Side-chain swaps in a minibinder against a stress-response A/B barrel protein

A proline sits in a helix of the target site, with a threonine and a leucine close by and arginines farther along. The target is a stress-response A/B barrel domain-containing protein from Pseudomonadota, and the binder is a helical minibinder of 76 residues.

Target sequence: MFKHIVMWDLRADTPEEKARATQFVKQQFESLRGQVPGLLRIEVGIDSSRVAYACDVVLYSEFDSQAALDGYATHPAHLRVREALGDLRIARHQVDFAADPG

Starting binder sequence: SELDAIEDPLEFYTRLYAAAKEAYEAGDIKLLSELVEVLAKRNGLTPAEIEEYKNDGKAFVEILEMAVDYLRNGPQ

This is the structural model for those sequences.
Amino acid sequence: MFKHIVMWDLRADTPEEKARATQFVKQQFESLRGQVPGLLRIEVGIDSSRVAYACDVVLYSEFDSQAALDGYATHPAHLRVREALGDLRIARHQVDFAADPG
Amino acid sequence: SELDAIEDPLEFYTRLYAAAKEAYEAGDIKLLSELVEVLAKRNGLTPAEIEEYKNDGKAFVEILEMAVDYLRNGPQ
Repeated sequence: MFKHIVMWDLRADTPEEKARATQFVKQQFESLRGQVPGLLRIEVGIDSSRVAYACDVVLYSEFDSQAALDGYATHPAHLRVREALGDLRIARHQVDFAADPG
Repeated sequence: SELDAIEDPLEFYTRLYAAAKEAYEAGDIKLLSELVEVLAKRNGLTPAEIEEYKNDGKAFVEILEMAVDYLRNGPQ
């Protein structure tokens, strides 16, 4: 099992814009559930801490293999999500790792 | 096909994109449909996705261009 975890800051000038942006990112990525071969789990979390060093959102995803994770990167459904998000994601931190299937 | 044998992702998508663009510009619907099947095999496309791209060659060429761009420029 492979885990793909990405945190972003989002482009927003007001708290209201941030709330819409975080919900949009959540809706877009979670729509991939059931559409990508080998994608076992996908969830977007929205930061509730609001501390100065917190990112705005986290993508948590699990894949059954490295091949599934590699195929996700260029899968048409994922590429459409990237297109829909445009330049909304302005900072990125990522960890990918192999994990036991649990 | 020769494309199916390409293991390197950037080479695969670059060559598939070039072939699809040429076929689209030539109006070669049959070749475009065959190239959609090549992508479907690599990405595990659903029947709905396959039908979409077989019926919209422009969308097919565009999604391949985005794949090449992603592989060359990385995630945002």

Every structure here, and every verdict on whether binding rises, falls or holds, is computed rather than measured. Each mutant is made from the current lead, the best design so far, and compared with it. The starting binder is the first lead.

1. Would Gly74Pro, at a binder loop glycine that only grazes the target's Arg82, leave the binder binding any differently? No, the prediction is essentially unchanged, and the glycine stays. The proline makes no lasting contact with the target, so this position probably contributes little to the interface with either residue.

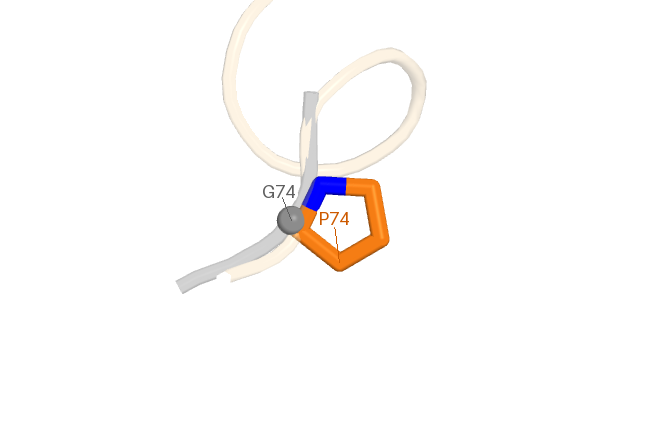
Gly74Pro, with the old residue in gray and the new in orange; target residues, blue in the close-ups, are too distant to be drawn here. Dashes in these pictures mark polar contacts in a single prediction; the text goes by what most predictions agree on, which may be fewer bonds.

2. The binder's Tyr70, in helix 4, rests against the target's Ala73, Leu79 and Arg82. Does Tyr70Asp weaken or strengthen the association? It is predicted to weaken it greatly, and the swap is dropped. No reliable bound arrangement emerges. An acid might seem suited to a neighboring arginine, but aspartate is probably too short to cover the surface that the tyrosine did.

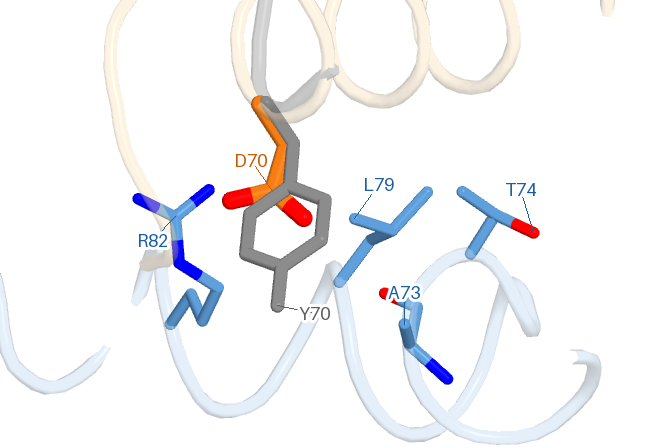
Tyr70Asp, laid onto the earlier design's pose, with target residues Ala73, Thr74, Leu79 and Arg82.

3. Would Ile63Leu, at a helix 4 residue that nestles against the target's Pro76 and Leu79, make the binder better? Probably not; it looks far worse, and the isoleucine stays. The mutant cannot be placed on the target with confidence. Leucine has the same size and a similar hydrophobicity but branches one carbon farther out, which suggests that exact shape matters here.

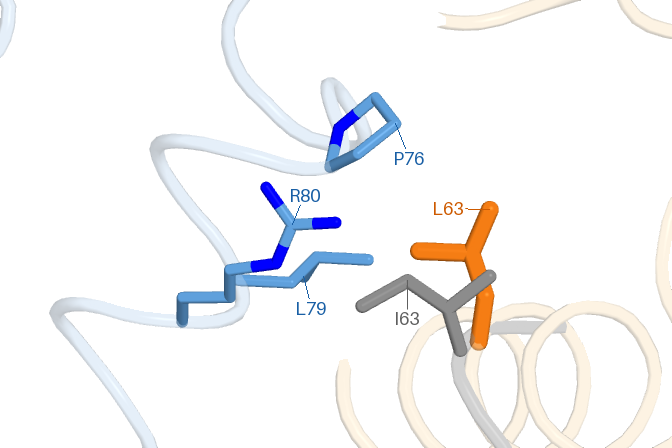
Ile63Leu, with target residues Pro76, Leu79 and Arg80.

4. Could you tell me whether Tyr70Arg, which replaces the binder ring lying on the target's Ala73, Leu79 and Arg82, loosens or tightens the grip? Neither; the modelled grip is about the same, and the current lead stands. The arginine still lies against Leu79 and Arg82, despite bringing its positive charge near that of Arg82. Set beside the aspartate result, this suggests that reach counts for more than charge alone.

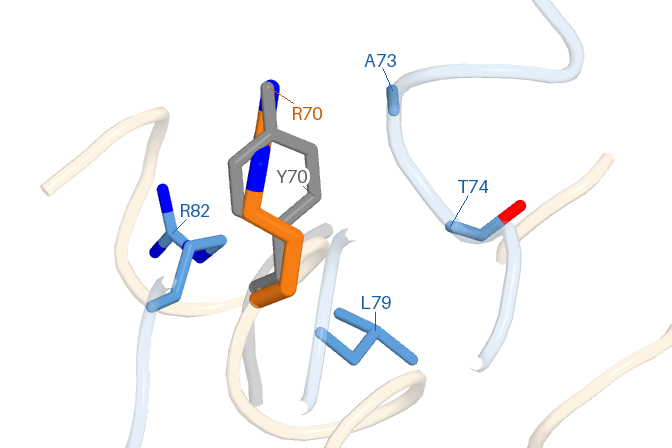
Tyr70Arg, with target residues Ala73, Thr74, Leu79 and Arg82.

5. Met66, in the binder's helix 4, leans on the target's Leu79 and Glu83. Does Met66Phe enhance binding? No, it sharply reduces predicted binding and is set aside. With no dependable model of this complex, the new contacts are unknown. A broad, rigid ring may not fit a space that accepts an aliphatic chain.

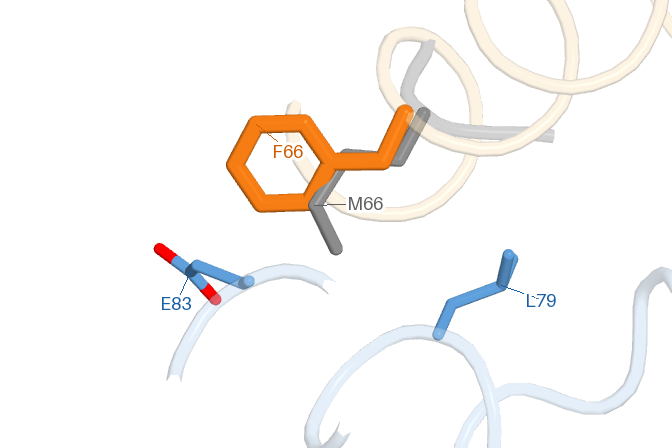
Met66Phe, with target residues Leu79 and Glu83.

6. Would Ile63Pro, replacing the binder side chain that meets the target's Pro76 and Leu79, make any difference to binding? Yes, the mutant is expected to bind far more weakly, and it is not kept. Its position on the target is uncertain. Proline lacks the backbone amide hydrogen that a helix uses, so it may distort helix 4 as well as lose the isoleucine's fit.

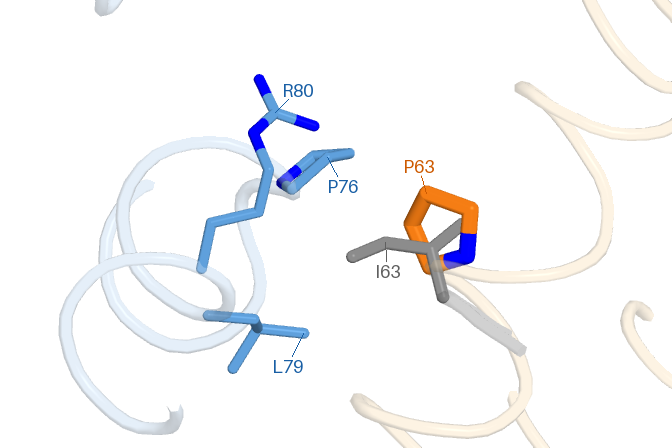
Ile63Pro, with target residues Pro76, Leu79 and Arg80.

7. The binder's Ala67 sets its methyl group, from helix 4, against the target's Thr74. Does Ala67Leu weaken or strengthen the association? It weakens the computed association, so the alanine remains. No convincing docked structure is found. The helix probably passes too close to the target here to leave room for leucine.

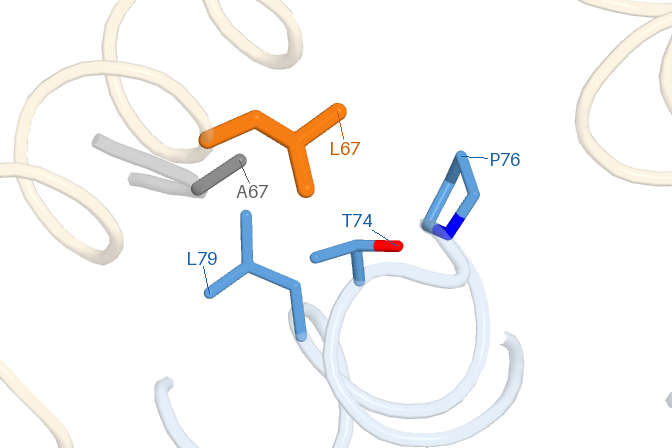
Ala67Leu, with target residues Thr74, Pro76 and Leu79.

8. Tyr53, in the binder's helix 3, lies against the target's Pro76 and hydrogen-bonds to its Arg80. Would Tyr53Lys make the binder better? Probably not; it looks worse and is discarded. The binding geometry is unresolved. Aromatic rings pair well with proline, and lysine plausibly gives up that pairing while putting a positive charge near Arg80.

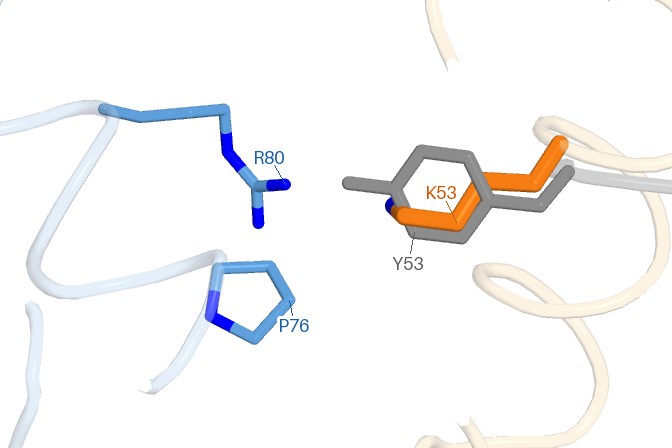
Tyr53Lys, with target residues Pro76 and Arg80.

9. The binder's Tyr13 reaches from helix 1 to touch the target's Thr74 and hydrogen-bond with it. Can you say whether Tyr13Leu weakens or strengthens the grip? It weakens the predicted grip, and the current lead is retained. The mutant has no trustworthy placement. Leucine removes both the ring and the hydroxyl, so this result alone cannot say which is missed.

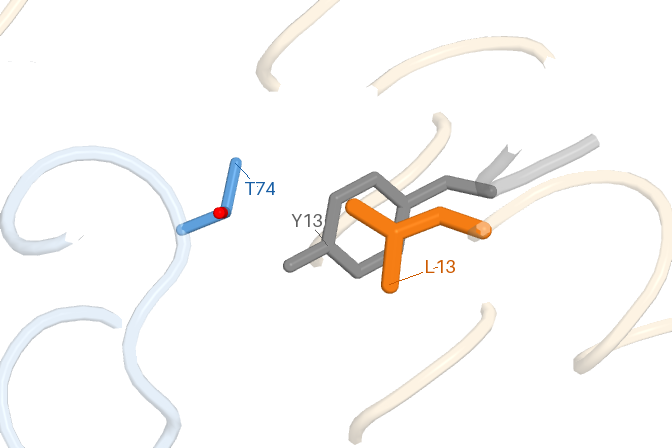
Tyr13Leu, with target residue Thr74.

10. Glu49, in the binder's helix 3, only brushes the target's Gln35, His75 and Ala77. Does Glu49Trp enhance binding? No, computed binding is about level, and the swap is not adopted. The tryptophan hydrogen-bonds to Gln35 and covers the target's Pro76, Ala77 and Arg80, while binder Tyr70 gains contact with target Thr74. However, binder Tyr53 loses its hydrogen bond to Arg80, so gains and losses may cancel.

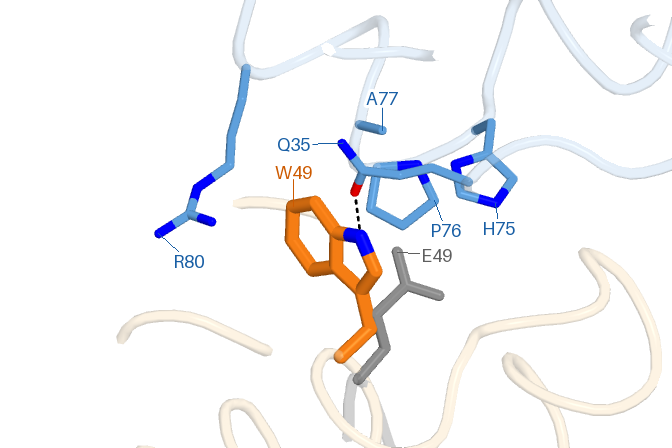
Glu49Trp, with target residues Gln35, His75, Pro76, Ala77 and Arg80.

11. Suppose I am considering ordering Glu49Ile, at that same binder glutamate skimming the target's Gln35, His75 and Ala77. Does it bind better or worse? Better; predicted binding improves, and this mutant becomes the current lead. The isoleucine itself hardly meets Gln35 and His75, but the binder's loop residue Leu45 now settles against His75. The benefit may be indirect, though the contacts do not fully explain it.

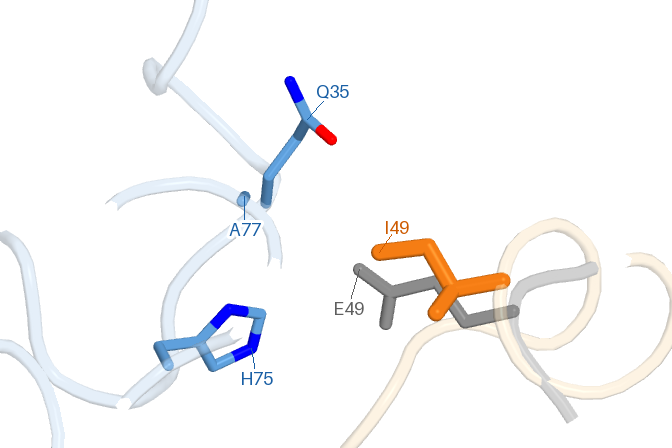
Glu49Ile, with target residues Gln35, His75 and Ala77.

12. The binder's Glu52, in helix 3, forms a salt bridge with target Arg80, and its Ile63 sits on target Pro76 and Leu79. Would Glu52Trp together with Ile63Trp change binding? Yes, the pair is predicted to bind far more weakly, and neither swap is kept. No clear binding mode appears. Losing the charge pair, crowding the Pro76 patch, or both could be responsible.

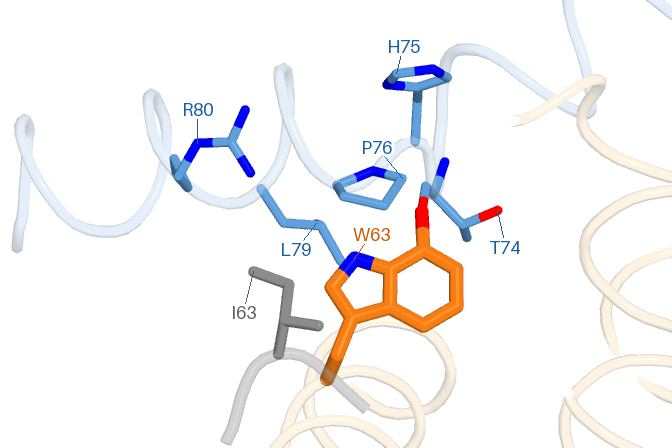
Ile63Trp, with target residues Thr74, His75, Pro76, Leu79 and Arg80.

13. Asn43, in the binder's helix 2, hydrogen-bonds to the backbone of target Gly71 and touches target His75 and Pro76. Does Asn43Gln weaken or strengthen the association? It strengthens the modelled association and joins Glu49Ile in the current lead. The glutamine stays against His75 and Pro76, hydrogen-bonds to target Thr74, and bonds through its own backbone to His75. Binder Tyr13 shifts its hydrogen bond to the backbone of Thr74, and binder Leu45 loses contact with His75. The extra methylene probably lets the amide reach a better-placed partner.

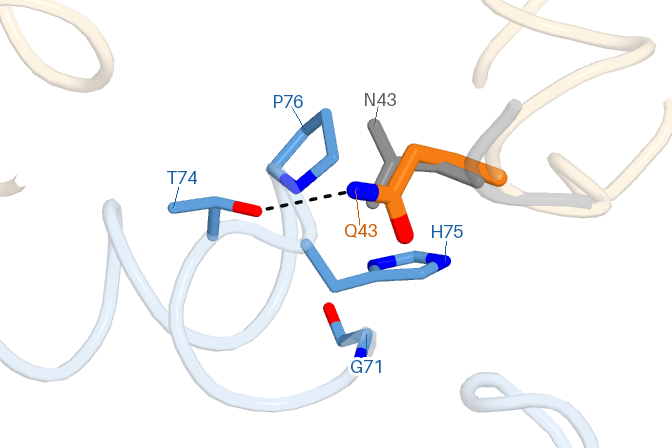
Asn43Gln, with target residues Gly71, Thr74, His75 and Pro76.

14. Binder Tyr13 now touches target Thr74 and bonds to its backbone, while binder Tyr70 covers target Ala73, Thr74, Leu79 and Arg82. Would Tyr13Phe with Tyr70Glu make the binder better? Probably, yes, and both swaps enter the current lead. Phe13 stays on Thr74 without a hydrogen bond, and Glu70 lies along Ala73 and Leu79 and forms a salt bridge with Arg82. Elsewhere in the binder, Gln43 gains a hydrogen bond to the backbone of target His75, Leu45 returns to that histidine, and Met66 reaches Arg82. Glutamate plausibly combines reach with a complementary charge, but neither swap can be credited separately.

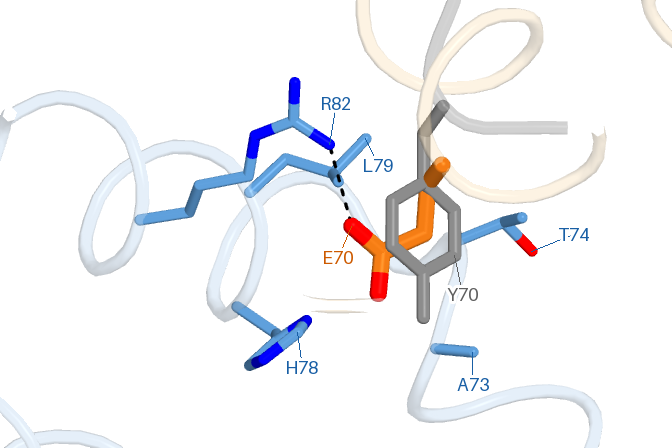
Tyr70Glu, with target residues Ala73, Thr74, His78, Leu79 and Arg82.

15. Could you advise whether Ile63Trp alone, at the binder's contact with target Pro76 and Leu79, weakens or strengthens the grip? It severely weakens the expected grip, and the isoleucine stays. The tryptophan leaves Pro76 and lies on the target's Leu79, Arg80 and Glu83. The binder's terminal Gln76 gives up target Arg82 and hydrogen-bonds through its backbone to target Trp8. The large ring probably cannot fit where isoleucine does.

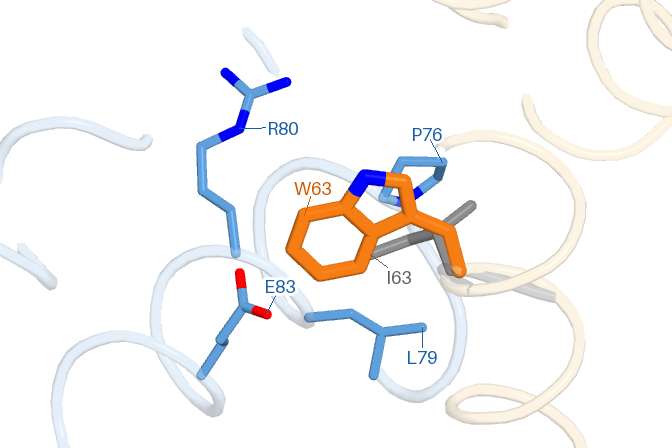
Ile63Trp, with target residues Pro76, Leu79, Arg80 and Glu83.

16. Does Met66Ile, at the binder methionine now spanning the target's Leu79, Arg82 and Glu83, enhance binding? No, predicted binding is essentially unaltered, and the methionine is kept. Isoleucine meets the same residues, although binder Glu70 slips off target Ala73. The position seems to tolerate another nonpolar chain of similar size, in contrast to the bulkier phenylalanine.

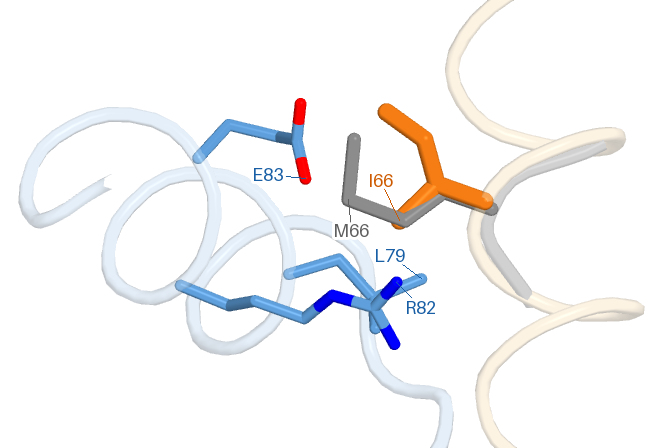
Met66Ile, with target residues Leu79, Arg82 and Glu83.

17. Binder Glu70 rests on target Ala73 and Leu79 and pairs with target Arg82. If I order Glu70Asp, should I expect better or worse binding? Far worse; computed binding drops steeply, and the glutamate stays. Aspartate keeps the salt bridge but loses Ala73 and Leu79. The binder also loses the Asp69 salt bridge and Gln76 contact with Arg82, and its Pro75 parts from target Arg92. Since the charge is unchanged, the missing methylene is the likely cause.

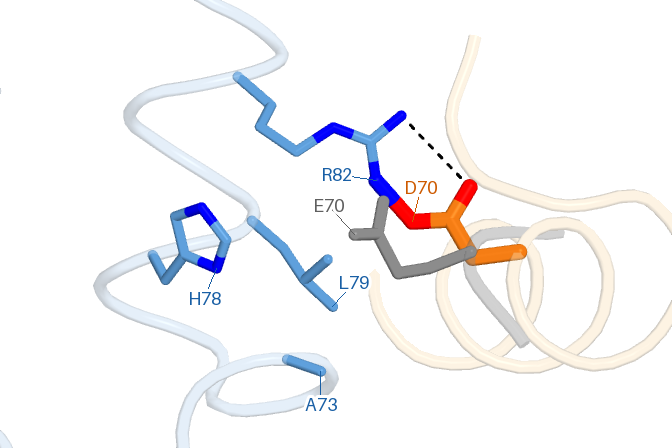
Glu70Asp, with target residues Ala73, His78, Leu79 and Arg82.

18. Binder Met66 lies across target Leu79, Arg82 and Glu83, and Gln76, in the binder's terminal loop, also touches Arg82. Would Met66Asp with Gln76Asp alter binding? Yes, it is predicted to be weaker, and neither swap is carried forward. Asp66 loses the methionine's packing and sits near the negative Glu83, while Asp76 only grazes target Arg92. Repulsion and lost packing are plausible causes, though each swap's share is unknown.

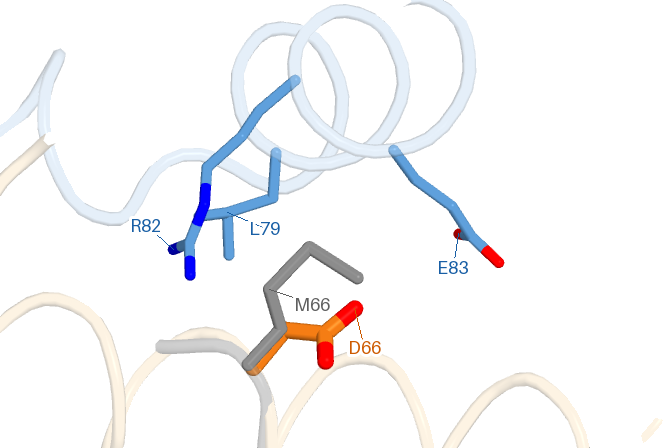
Met66Asp, with target residues Leu79, Arg82 and Glu83.

The best design overall is mutant 14, which carries Tyr13Phe, Asn43Gln, Glu49Ile and Tyr70Glu. It ranks far above the starting binder, and its interface is predicted with confidence.

Final binder sequence: SELDAIEDPLEFFTRLYAAAKEAYEAGDIKLLSELVEVLAKRQGLTPAIIEEYKNDGKAFVEILEMAVDELRNGPQ

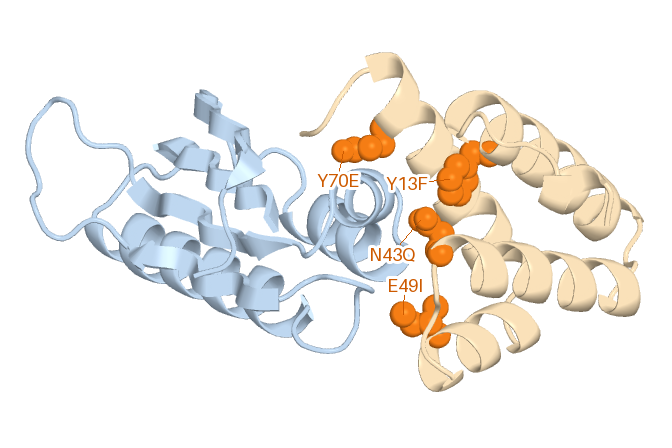
The whole final complex, with the target in pale blue, the binder in pale orange, and the side chains that differ from the start as orange spheres.

What does this target want from a binder? The predictions favor a closely fitted helix 4 over the target's Thr74, Pro76 and Leu79. On the binder, that means isoleucine at 63, a medium-sized nonpolar chain such as methionine or isoleucine at 66, and a small alanine at 67. Position 70 does best with enough length to reach target Leu79, and the glutamate of the best design also pairs with target Arg82, as does binder Asp69.

Around that core, the predictions favor binder Gln43 for hydrogen bonds to target Thr74 and His75, an aromatic ring at 13 against Thr74, and tyrosine at 53 against target Pro76. They also favor isoleucine at 49, which in the final model touches target Arg80, the salt-bridge partner of binder Glu52.

They argue against reshaping binder position 63, even to leucine, and against phenylalanine at 66, leucine at 13 or 67, lysine at 53 and aspartate at 70. An acid at 66, beside target Glu83, also looks unfavorable, although it appears only alongside another swap.